Student: Which surface of the target does this binder cover?

Tutor: It covers several strands and neighbouring loops of a TfoX N-terminal domain-containing protein from Actinomycetes. All structures and binding effects here are computed predictions, not laboratory measurements.

Student: The target sequence is: MDASSGSRIDLLEVVAAALAEEAPVTVGTMFRSPGIRSGTKIVAFLGHGGRLIVKVPHARVVALIETGEGEAVTMGARTMREWVALPPGAEDDQTLERWVPLAKEALEFVGSA

The starting design, a 71-residue minibinder, is: MTREEAERELVRLKRRVMSYYARIKQAKAEGGSPERIDRLARKGAELMEEFVWLFDRSDVSFEAVQAGLAQ

Structure prediction before any mutation:
């Protein structure tokens, strides 16, 4: 499953291409860390476990966790209020079906802020 | 925390993230154990999450962090 690490970066690029249809985004090479930004703001990034972490309003984070679609992002005692982790699916197509719509929500949220 | 303090901390965090990604690459190339690679990946991801948290709360630019890394 080492292809999964390379596959995760490739999937991030597919997500970024989908977002680019809506607004200019920059993918994945800033500071050699895998992420997507829009202008001065970070929209999404790859976290531990192959999860895509996206920025959405807190109410949306809560809703996604309640449905099991997302997971909390914690750093010791801190929990990120406006970021939610999206696990990958069993296959790349299922992963993109989960990630792309929420990454688009993140792009809109970041742009409206 | 001041803007200058936040910038220095962001640069420090990003250097550590980059170091962990480099160590993961090296461990994979050397046939390192899956447990070691997973541990490195978790630590790198935790630092990346901390970087994003601080960056999102600050007015430090991507360019400022990049300039600090290039020193």
């Amino acid at each position: 499953m080492d292809a999964s690490s390379g596959s995760r970066i490739d999937l991030l690029e597919v997500v970024a291409a989908a977002l680019a249809e809506e607004a200019p985004v920059t993918v994945g090479t800033m500071f050699r860390s895998p992420g997507i930004r829009s202008g001065t703001k970070i929209v999404a990034f790859l976290g531990h476990g192959g999860r895509l972490i996206v920025k959405v309003p807190h109410a949306r984070v809560v809703a996604l966790i309640e449905t099991g679609e997302g997971e909390a992002v914690t750093m010791g005692a801190r929990t990120m209020r406006e970021w939610v982790a999206l696990p990958p699916g069993a296959e790349d197509d299922q992963t993109l079906e989960r990630w792309v719509p929420l990454a688009k929500e993140a792009l809109e949220f970041v742009g409206s802020a | 925390m001041t803007r200058e303090e936040a910038e220095r901390e962001l640069v420090r965090l990003k250097r550590r993230v980059m170091s962990y990604y480099a160590r993961i690459k090296q461990a994979k190339a050397e046939g390192g154990s899956p447990e070691r690679i997973d541990r490195l990946a978790r630590k790198g991801a935790e630092l990346m999450e901390e970087f994003v948290w601080l960056f999102d709360r600050s007015d430090v630019s991507f360019e400022a962090v990049q300039a600090g890394l290039a020193q």

Does the binder attach better after D56K?

Tutor: No, it is predicted to attach far less well. Binder Asp56, on helix 2, forms a salt bridge with target Lys55. Lysine puts a positive charge opposite another, which may be why this mutant cannot be placed reliably on the target.

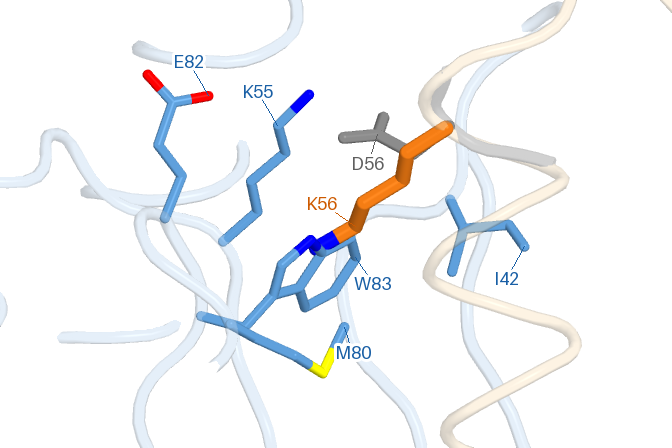
D56K laid onto the earlier pose, with the old side chain gray, the new one orange, and target residues including Lys55 and Glu82 blue. Dashes in these pictures mark polar contacts in a single prediction; the text goes by what most predictions agree on, which may be fewer bonds.

Student: Would you expect V52L to loosen the binder's hold?

Tutor: Yes, the predicted hold is much looser. Binder Val52, on helix 2, nestles against target Ile42, Phe45 and Trp83. Leucine is also hydrophobic, but longer and differently branched, so it probably fits badly. The mutant's pose is too uncertain to show new contacts.

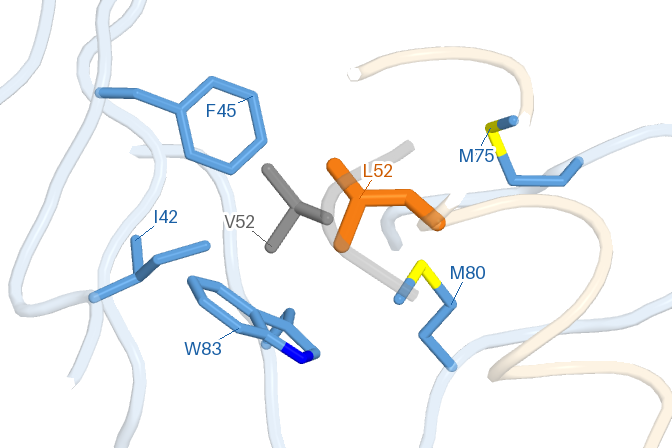
V52L beside target Ile42, Phe45 and Trp83.

Student: Is the E49I mutant worth pursuing for binding?

Tutor: Yes, it is predicted to bind far better and becomes the running best. Binder Glu49, on helix 2, holds a charge against hydrophobic target Phe45, Ile53 and Val73. Isoleucine keeps those neighbours, adds target Met75 and presumably avoids the cost of stripping water from a carboxylate. Binder Asp38 also gains a hydrogen bond to target His48.

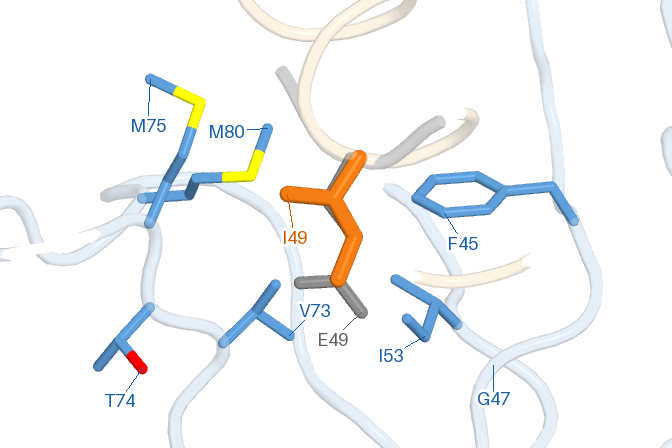
E49I among target Phe45, Ile53, Val73 and Met75.

Student: With Ile49 kept, does F62R make the binder attach better?

Tutor: No, modelled attachment is far weaker. Binder Phe62, on helix 3, lies against target Arg37, Thr40, Lys41 and Ile42. Arginine retains only Arg37, whose charge it shares. Lost packing and repulsion likely outweigh a new contact between binder Tyr21 and target Arg32.

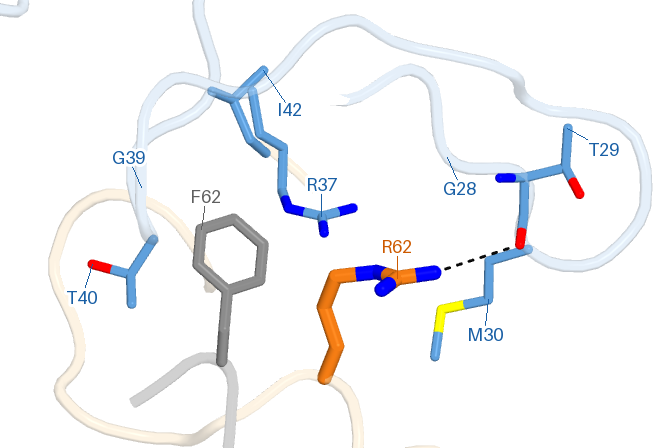
F62R near target Arg37, Thr40 and Ile42.

Student: Would K14R loosen the hold?

Tutor: Yes, it is predicted to loosen. In the running best, binder Lys14 on helix 1 only grazes target Ser33, as does arginine. Binder Tyr21 picks up target Arg32, but these contacts don't explain the decline.

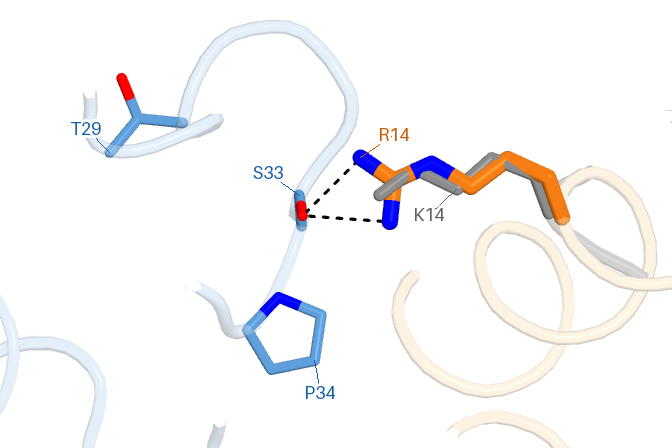
K14R near target Thr29, Ser33 and Pro34.

Student: Is W53R worth pursuing?

Tutor: No, its computed binding is far worse. Binder Trp53, on helix 2, rests against target Met75, Arg78 and Met80. Arginine reaches the same loop residues, but gives up the broad aromatic face and brings a positive charge near target Arg78. Both changes plausibly hurt, although binder Met18 gains contact with target Arg32.

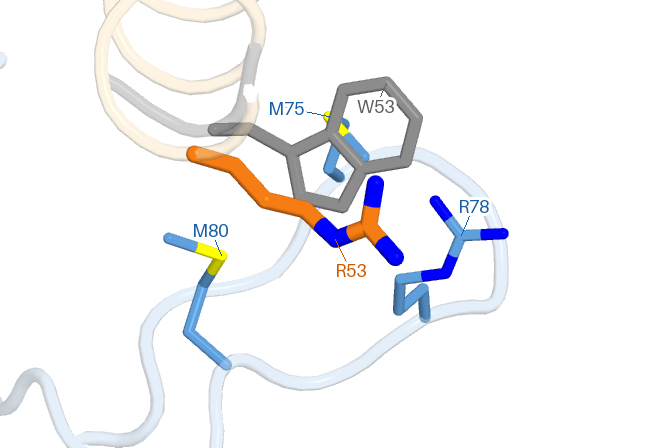
W53R with target Met75, Arg78 and Met80.

Student: Does the binder attach better after K14A?

Tutor: Yes, it is predicted to attach better, and Ala14 joins Ile49 in the running best. Where lysine skims target Ser33, alanine sits against target Phe31. Binder Tyr21 trades target Pro34 for Met1 and Arg32, and binder Ile24 also reaches Met1. A small, uncharged side chain may let helix 1 settle more comfortably.

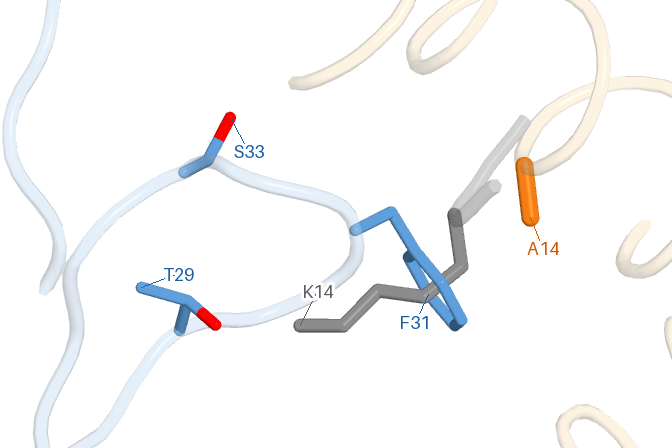
K14A beside target Phe31 and Ser33.

Student: Would you expect G44I and V65Y together to loosen the hold?

Tutor: Yes, the modelled hold loosens greatly. On binder helix 2, Gly44 brushes target Met1, while isoleucine finds no lasting partner. On helix 3, Val65 sits against target Phe31, while tyrosine only skims Met30 and Phe31. Other contacts shift too, with binder Val17 and Met48 reaching target Phe31 and binder Tyr21 leaving target Met1 and Ser33. Added bulk may disturb the fit, but this pair cannot tell us which edit is responsible.

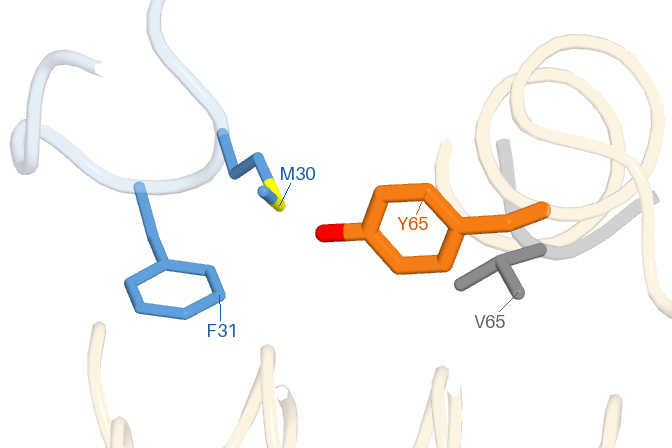
V65Y beside target Met30 and Phe31.

Student: Is V65W, on its own, worth pursuing?

Tutor: No, it is expected to bind far worse. Tryptophan keeps valine's contact with target Phe31, and binder Val17 and Met48 join it there. However, binder Tyr21 swaps target Met1 and Arg32 for Pro34, and binder Ile24 loses Met1. Together with the tyrosine mutant, this suggests that a large ring at position 65 forces a poorer arrangement.

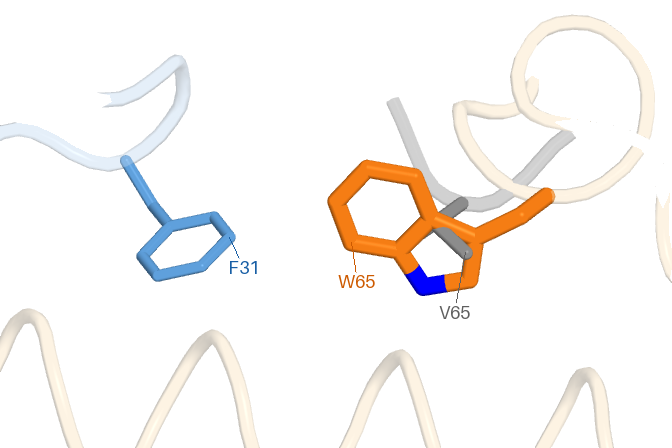
V65W at target Phe31, with the old binder laid onto the new pose.

Student: Does the binder attach better with both Y21K and K25A?

Tutor: Yes, predicted attachment improves, and both helix 1 edits enter the running best. Binder Tyr21 touches target Met1, Arg32 and Ser33 and hydrogen-bonds to the Arg32 backbone. Lysine keeps only the packing against Arg32 and Ser33, and binder Ile24 loses target Met1. Neither lysine nor alanine at position 25 has a stable target partner. The contacts don't account for the gain, and neither edit can be credited alone.

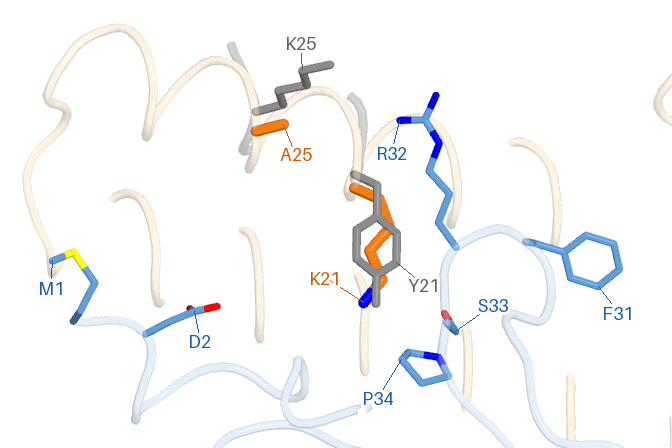
Y21K and K25A with target Met1, Arg32 and Ser33.

Student: Would A14E loosen the hold?

Tutor: Yes, the computed hold is far weaker. Glutamate still meets target Phe31, but offers that hydrophobic ring a charge where alanine offers a methyl group. Binder Met18, Met48 and Asp56 lose packing against target Phe31, Met30 and Lys55 respectively, though binder Phe62 gains target Thr40 and Ile42. Since alanine outranks lysine, arginine and glutamate, this position seems to prefer something small and uncharged.

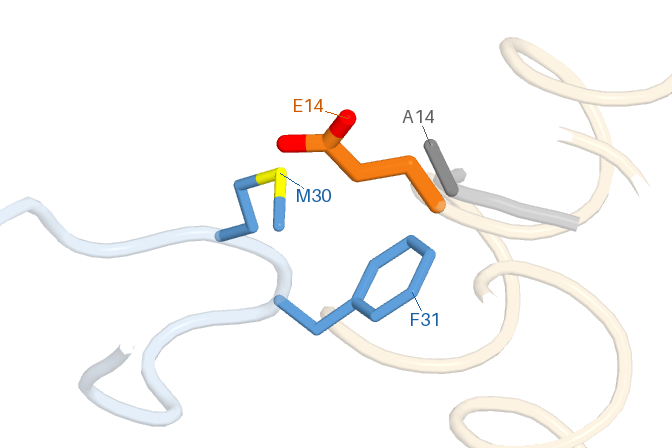
A14E beside target Met30 and Phe31.

Student: Is the D38P mutant worth pursuing?

Tutor: No, it is predicted to bind worse. Binder Asp38, on helix 2, hydrogen-bonds to target His48. Proline hardly reaches that residue and its side chain cannot make the bond, which probably explains the loss.

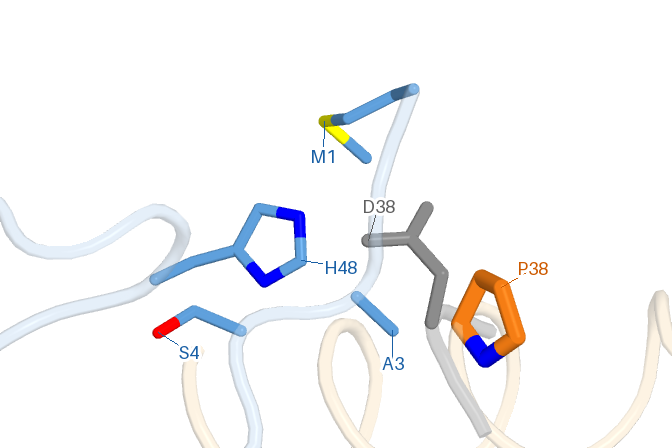
D38P near target Ser4 and His48.

Student: Does D56N make the binder attach better?

Tutor: No, it is modelled as attaching far less well. Asparagine resembles aspartate in shape but is neutral, so the salt bridge to target Lys55 disappears. It instead packs and hydrogen-bonds with target Lys41 and Ile42, while binder Ile49 loses target Ile53 and Met80, and binder Ala45 loses target His48. Taken with D56K, this suggests that the negative charge itself matters.

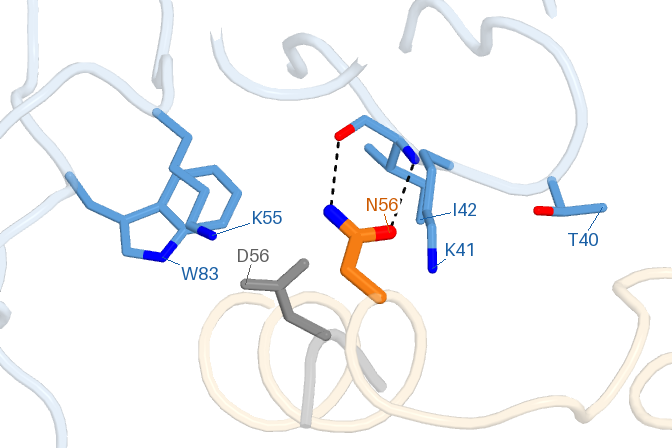
D56N with target Lys41, Ile42 and Lys55.

Student: Would you expect K28R to loosen the hold?

Tutor: No, the predicted hold is about the same, so the running best keeps Lys28. That helix 1 lysine has no consistent target contact, whereas arginine forms a salt bridge with target Asp2. A charge pair so near the target's chain end may be too exposed or mobile to add much.

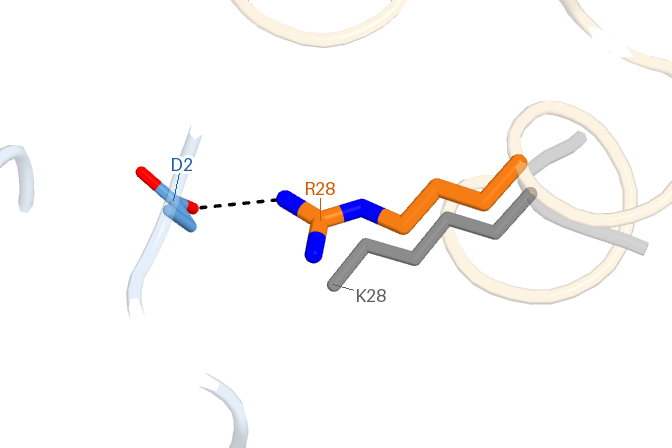
K28R with target Asp2.

Student: Is D38A worth pursuing?

Tutor: No, its computed binding is worse. Alanine loses the hydrogen bond to target His48 and makes no lasting contact in return. Alanine suits helices well, so the missing bond is a likelier common explanation for this mutant and D38P than backbone strain.

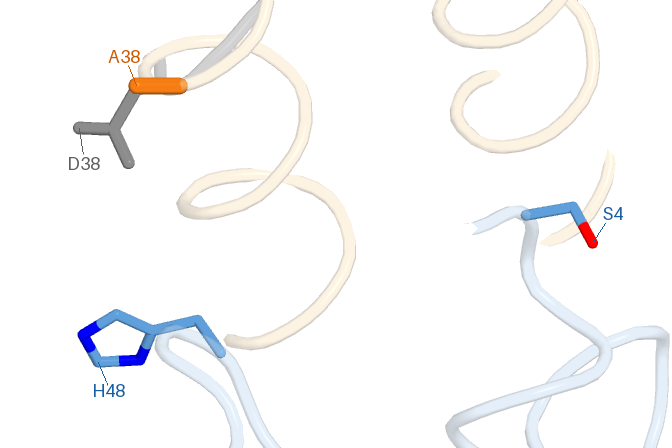
D38A near target Ser4 and His48.

Student: Does the binder attach better after L69V?

Tutor: Yes, it is predicted to attach better, and Val69 enters the running best. Both leucine and valine at this helix 3 position touch target Phe31, and binder Gln66 now meets that ring too. The shorter side chain may let the helix sit closer.

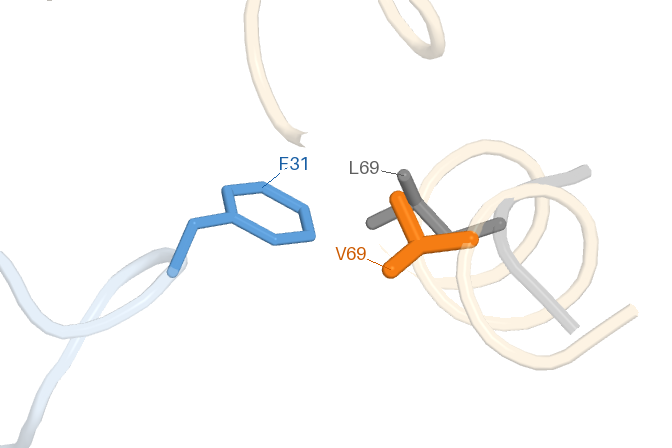
L69V beside target Phe31.

Student: Which design is best overall?

Tutor: The one carrying K14A, Y21K, K25A, E49I and L69V. It is predicted to bind far better than the start, with a confidently modelled interface. Its sequence is: MTREEAERELVRLARRVMSYKARIAQAKAEGGSPERIDRLARKGAELMIEFVWLFDRSDVSFEAVQAGVAQ

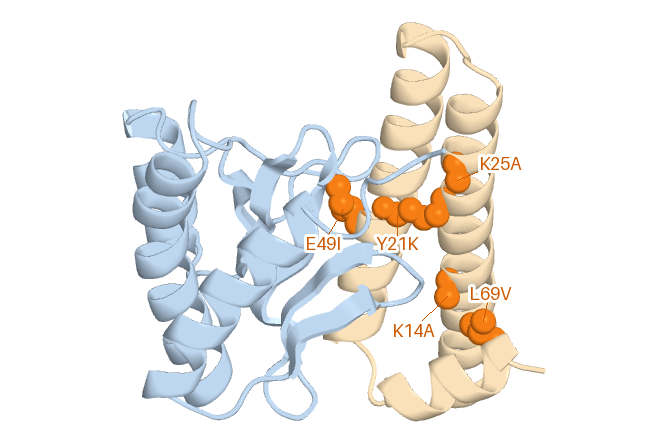
The final complex, with the target pale blue, the binder pale orange and side chains that differ from the start as orange spheres.

Student: What does this target want from a binder?

Tutor: The predictions favor a well-fitted hydrophobic face on binder helix 2: isoleucine at 49 against target Phe45, Ile53 and Val73, valine at 52 against target Phe45 and Trp83, and tryptophan at 53 against target Met75 and Met80. Two binder aspartates flank it, with Asp56 pairing with target Lys55 and Asp38 hydrogen-bonding to target His48.

Around target Phe31, they favor compact nonpolar side chains at binder positions 14, 65 and 69, alongside aromatic Phe62. Binder Lys21 and Ala25 are supported only as a pair. The changes to avoid are charge at 14 or 49, arginine at 53 or 62 opposite the target's arginines, extra bulk at 52 or 65, and loss of either flanking aspartate.